Q: The target is a DUF2383 domain-containing protein from Cytophagales.

Target sequence: MEAKALQAGLNELLETLKDGQKGYTEALTDVEDADLKQTFKKYAAQRSEYITELEDQMHKLNLHPEEESSITGTIHRAFINLKGLVTSKDRHSILAECERGEDYAKAAYEKAQKIQDIPAPIKALIEKQAAGIKQGHDEIRDLRDAAKK

Starting binder: DDDDDDDDDDDDDDDEEDEEKLRKQLRQLLKILKLLLKMLKDVSDSDGSDPAERASRFFRIFHFMDWLFFYLKEVMKRMRKIRRR

Computed backbone of the complex, before any changes:
């Protein structure tokens, strides 16, 4: 497998993790429910841990995590502003937004697990992280479904 | 839908605030759309780029498009509430 193709796939996954970490951190400022605060802190920390683990493996292979581009950064800030304006603070709405972000993370990990000839340490890491992402996705979905009837 | 005879009442004390919020939401949606169209054009114009990099760029754009659609739906829900007052 070409180092460039591996690096591109890992950077796509890393960007997904960073988006999720920002999303959960932002959600902490909007949520009032104590159990949701604890849950969101857990998943923000999970994203930060996964980012560090993935970056460390990339460096061991002489791969380079990419910095966020100017236009991508502008888009993220615009989404943060829009999120603050449109998301109601009720429990179901907050969880629905989080669950959509979890869907994206789950899909990104499913894509990453299909990378051909991935080195064993990174493959094992991605599989571990994918399991944690799926567990978080399912928890958020269940909380959302329980919140609004 | 939910018993809102006052959804036609423009004298509600929150009308000016709600309208300002709606304008901000729509302005943010338009800004995101313009940026996504620029990204899409840049990818379309980059015929010499590595195919894996182009695929990664398209995946990112589709991700942002999905979020744009999600927030558009939320804004439309809010717009319906305001319009019924």
């Amino acid at each position: 497998m070409e180092a460039k193709a591996l690096q591109a796939g890992l950077n796509e996954l890393l960007e997904t993790l960073k988006d999720g970490q920002k999303g959960y951190t932002e959600a902490l400022t909007d949520v009032e429910d104590a159990d949701l605060k604890q849950t969101f802190k857990k998943y923000a920390a999970q994203r930060s841990e996964y980012i560090t683990e993935l970056e460390d493996q990339m460096h061991k292979l002489n791969l380079h995590p990419e910095e966020e581009s100017s236009i991508t950064g502008t888009i993220h800030r615009a989404f943060i502003n829009l999120k603050g304006l449109v998301t109601s603070k009720d429990r179901h709405s907050i969880l629905a937004e989080c669950e959509r972000g979890e869907d994206y993370a789950k899909a990104a990990y499913e894509k990453a697990q299909k990378i051909q000839d991935i080195p064993a340490p990174i493959k094992a890491l991605i599989e571990k992280q994918a399991a944690g992402i799926k567990q978080g996705h399912d928890e958020i979905r269940d909380l959302r479904d329980a919140a609004k009837k | 839908d939910d018993d809102d005879d006052d959804d036609d009442d423009d004298d509600d004390d929150d009308d000016e605030e709600d309208e300002e919020k709606l304008r901000k939401q729509l302005r943010q949606l338009l800004k995101i759309l313009k940026l996504l169209l620029k990204m899409l054009k840049d990818v379309s114009d980059s015929d010499g780029s590595d195919p894996a990099e182009r695929a990664s760029r398209f995946f990112r754009i589709f991700h942002f498009m999905d979020w744009l659609f999600f927030y558009l739906k939320e804004v439309m829900k809010r717009m319906r509430k305001i319009r019924r007052r």

A: All structures and binding outcomes here are computer predictions, not measurements.

Q: What does K31M/L68A do to the binder?

A: It is predicted to bind far worse than the starting design, which stays the reference. Binder K31 lies against target A78, and L68 grazes target F79. Shrinking that leucine may leave a cavity, but the variant has no reliable pose, and neither swap can be singled out.

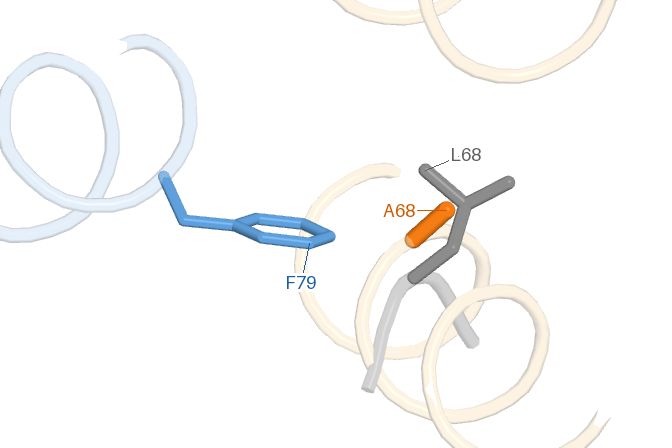
L68A near target F79, with the old side chain gray, the new one orange and target residues blue. Only one of the repeated predictions is pictured each time, with dashes for its possible hydrogen bonds; some don't hold up in repeat predictions, and the text doesn't count them.

Q: And F64P?

A: A large predicted loss. F64, in the binder's second helix, nestles among target T72, I75, H76 and F79. Proline removes the ring and tends to break helices, either of which could explain why no dependable complex emerges.

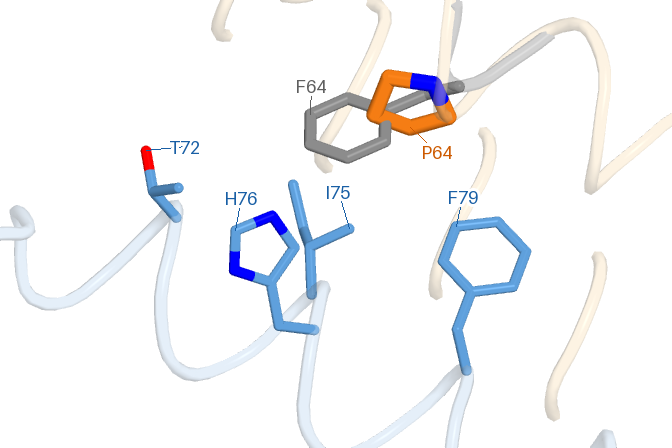
F64P with target T72, I75, H76 and F79.

Q: How does L26I/F70Y fare?

A: It is predicted to bind better and becomes the reference. Binder position 26 has no lasting target contact with either residue. Y70 rests against target E97 and R100 as F70 does, and its hydroxyl may suit those charged neighbors, though neither swap is isolated. Binder D50 also comes near target E2, a like charge.

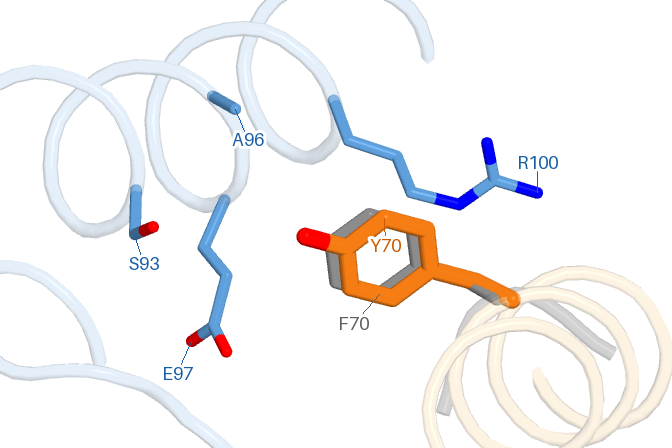
F70Y with target S93, A96, E97 and R100.

Q: What about E74K?

A: Another predicted gain, so this is the new reference. Binder E74 leans on target V86, whereas K74 only brushes V86 and E97. A positive charge near the acidic E97 is plausibly more comfortable, even without a salt bridge. The close approach of binder D50 to target E2 also disappears.

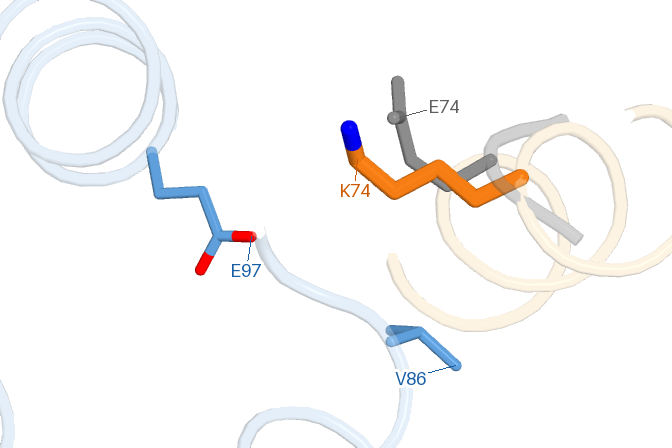
E74K with target V86 and E97.

Q: Does D10M change anything?

A: Predicted binding is about the same, and the reference stands. Position 10 lies in the binder's acidic N-terminal stretch, where neither side chain keeps hold of the target.

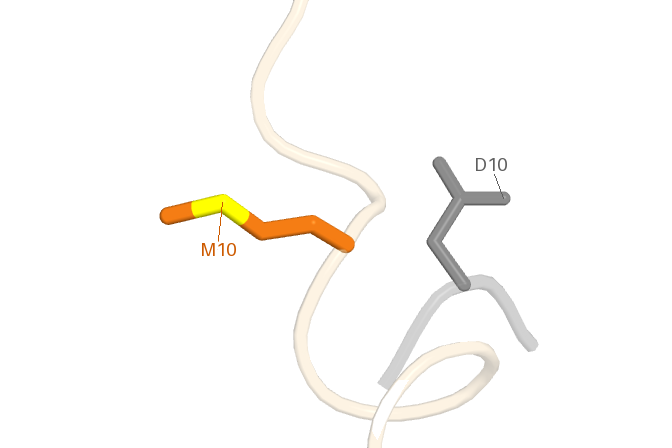
D10M, with the old binder laid onto the new pose and no target residue close enough to draw.

Q: What comes of L36Y/A55V?

A: The pair is predicted to bind much worse. Binder L36, in the first helix, just reaches target I75, and A55, in the second, just reaches target K111. Both replacements are bulkier and may crowd their surroundings, but no trustworthy pose is available to show it.

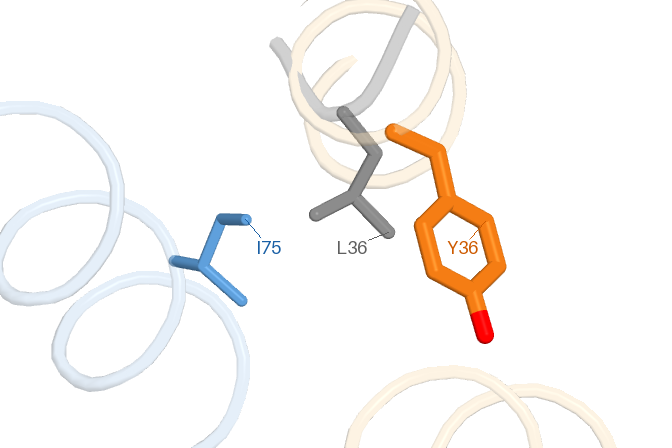
L36Y near target I75.

Q: And Q25F/Q28F?

A: A predicted loss. Binder Q25 hydrogen-bonds to the backbone of target L85 and touches L85 and V86, while Q28 touches target L82. F25 instead meets L82 and V86, and F28 spreads over A78, N81, L82 and L85. The rings fit this largely nonpolar patch but may not repay the missing hydrogen bond. Other contacts are reshuffled too, with binder L29 leaving target L82.

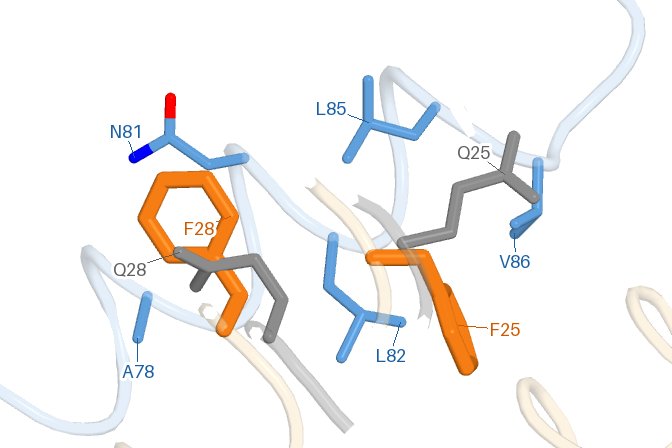
Q25F and Q28F with target A78, N81, L82, L85 and V86.

Q: What happens with F64V/Y70H?

A: Predicted binding falls sharply, leaving no credible pose. In the reference, binder F64 sits against target I75, H76 and F79, and Y70 against target E97 and R100. Valine is hydrophobic but may be too short for that pocket, and histidine may share the blame.

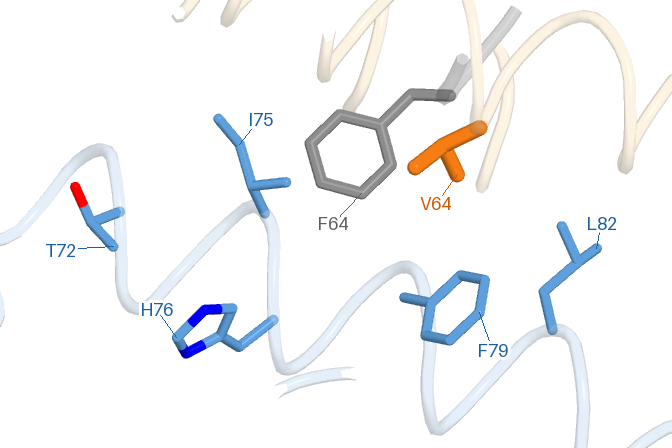
F64V with target T72, I75, H76, F79 and L82.

Q: How about F64E/Y70L?

A: This too is predicted to bind far worse, with the binder's placement unresolved. Glutamate would put a charge beside target I75 and F79, while leucine removes the ring facing target E97 and R100. Every replacement of binder F64 so far accompanies a large loss, suggesting that its ring matters, though only proline appears alone.

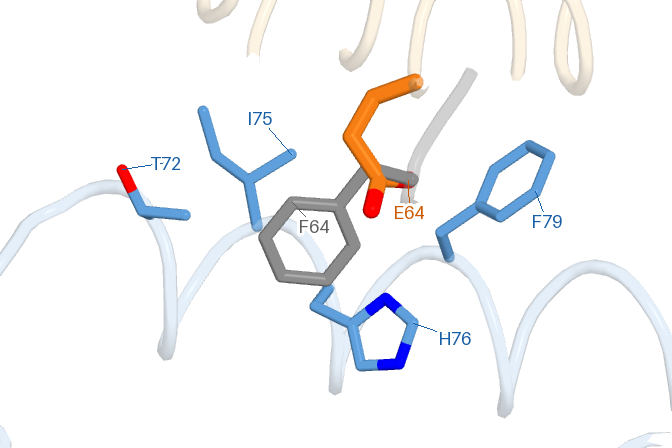
F64E with target T72, I75, H76 and F79.

Q: What does F59G/Y70M do?

A: It brings a large predicted loss. Binder F59 covers target E12, Y104, A108 and K111, whereas glycine only skims E12 and may loosen the helix. M70 keeps target R100 but loses E97, as does binder W67. Binder K74 gains a salt bridge to E97, which apparently cannot offset the thinner packing.

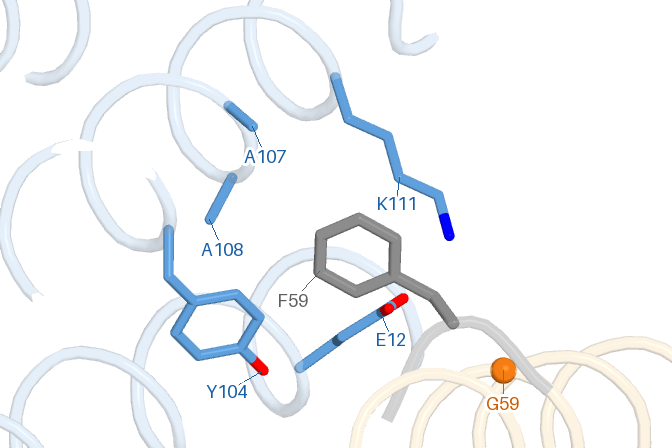
F59G with target E12, Y104, A107, A108 and K111.

Q: And R60I/K74S?

A: The variant is predicted to bind much worse. Binder R60 forms salt bridges with target E15 and D19 and a hydrogen bond with H76. Isoleucine can form none of these and merely grazes target T72 and Y104. S74 stays near target V86 but no longer reaches E97. Removing positive charges that face acidic residues is a likely cause, though their shares are unknown.

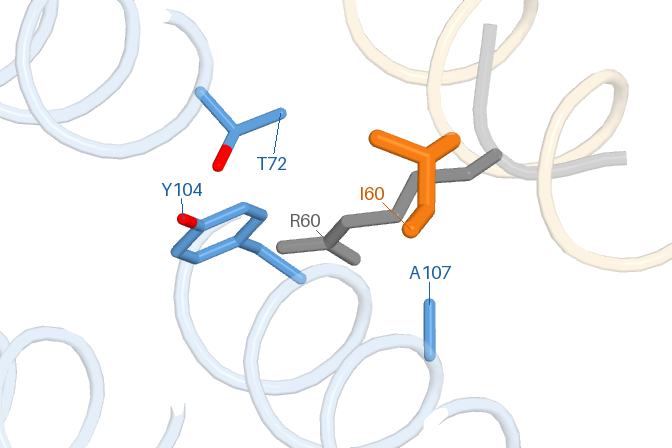
R60I with target T72, Y104 and A107, the old binder laid onto the new pose.

Q: What is the outcome of L35M/L36Q?

A: A steep predicted loss, with no settled pose. Binder L35 lies across target I71, T74 and I75, and L36 sits at the edge of I75. A more flexible methionine and a polar glutamine may fit this greasy surface less well than the leucines.

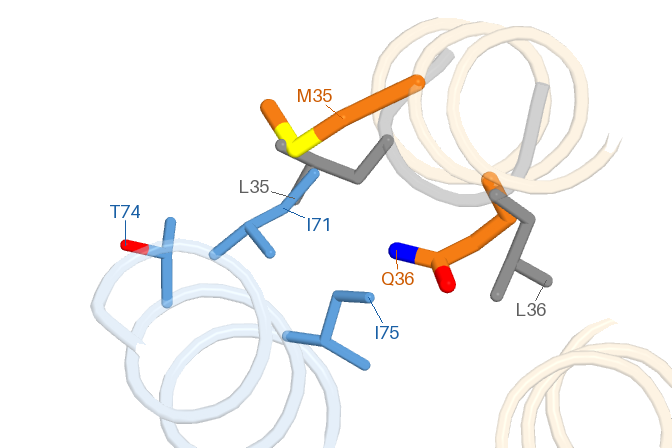
L35M and L36Q with target I71, T74 and I75, the variant laid onto the earlier design's pose.

Q: How does H63Q/L72R do?

A: It is predicted to bind better and takes over as the reference. Binder H63 rests on target Y104, while Q63 only brushes T16 and Y104, and position 72 has no regular target contact either way. These contacts don't explain the gain. The binder may seat differently: its Q28 gains a hydrogen bond to the backbone of target A78, and its L36 and F64 settle against I75 and T72 respectively, while its K38 and F59 lose contacts.

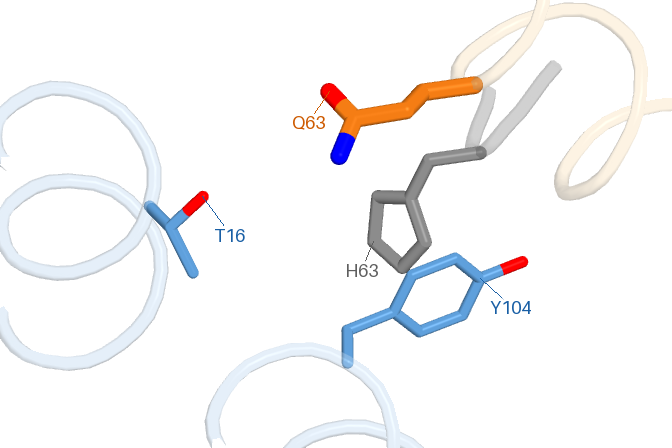
H63Q with target T16 and Y104.

Q: What about Q28L/W67N?

A: Predicted binding is essentially unchanged, so the reference stays. Binder L28 gives up the hydrogen bond to target A78 but lies against A78, N81 and L82. Binder W67 spans target D19, H76, F79 and Y104, whereas the smaller N67 keeps F79 and hydrogen-bonds to R100 and, through backbone, with Y104. New polar bonds may make up for lost bulk, or the swaps may offset each other.

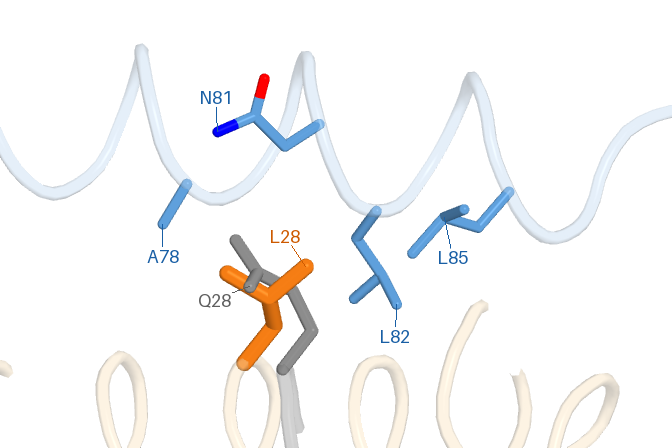
Q28L with target A78, N81, L82 and L85.

Q: And R57K/V75T?

A: The pair is predicted to bind far worse and yields no reliable complex. Binder R57 has no persistent target contact, and V75 only just meets target V86. Such sparse contacts don't account for a drop this large from two mild swaps.

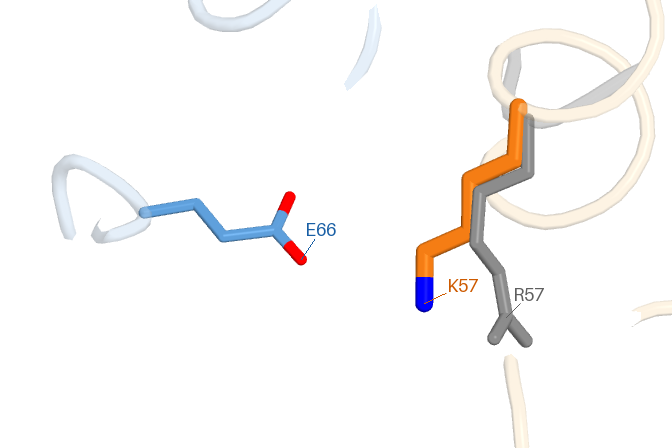
R57K with target E66, the variant laid onto the earlier design's pose.

Q: What does Q63R do?

A: It gives a predicted loss. Binder Q63 lightly touches target T16 and Y104, while R63 rests on Y104 and forms salt bridges with E15 and D19. That looks favorable, so the contacts alone don't explain the result. Binder R60 already pairs with those acids in the reference, and a second arginine may compete with it.

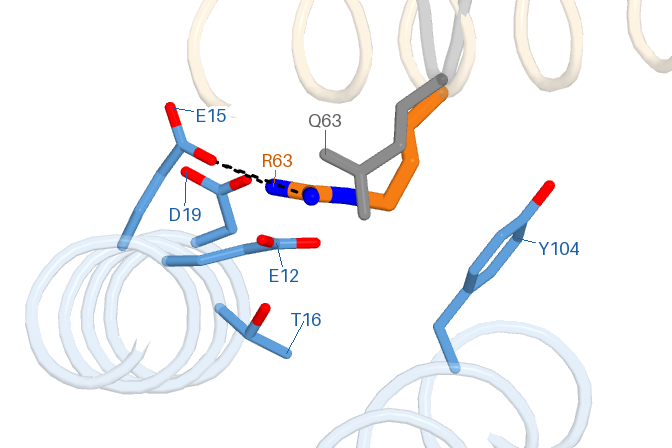
Q63R with target E12, E15, T16, D19 and Y104.

Q: Which design is best overall?

A: The one carrying L26I/F70Y/E74K/H63Q/L72R. It is predicted to bind far better than the start, and its interface is modelled with confidence.

Final binder: DDDDDDDDDDDDDDDEEDEEKLRKQIRQLLKILKLLLKMLKDVSDSDGSDPAERASRFFRIFQFMDWLFYYRKKVMKRMRKIRRR

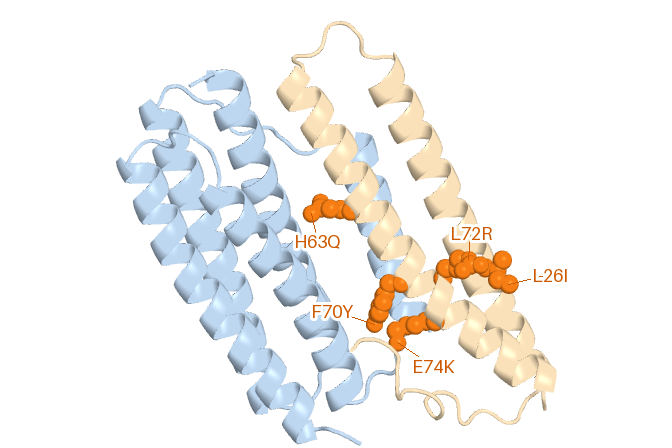
The whole final complex, with the target pale blue, the binder pale orange and side chains that differ from the start as orange spheres.

Q: What does this target want from a binder?

A: The predictions favor hydrophobic cover for target I71, I75, F79 and L82, supplied by binder L29, I32, L35, L36, M39, L68 and, centrally, the ring of F64. At that patch's edge, binder Q25 and Q28 hydrogen-bond to the target's backbone, though position 28 may also tolerate leucine.

On the polar flanks, they favor arginine at binder position 60 for target E15 and D19, and tyrosines at 70 and 71, which combine packing with hydrogen bonds to target E97. Lysine is preferred over glutamate at binder position 74, and glutamine over arginine at 63. Binder F59 looks worth keeping against target E12, while W67 appears more negotiable.

They argue against proline, small or charged residues at binder position 64, glycine at 59, bulky rings at both 25 and 28, and stripping the positive charges from 60 and 74, although most of this evidence comes from paired swaps. Extra contacts, even salt bridges, do not by themselves improve predicted binding.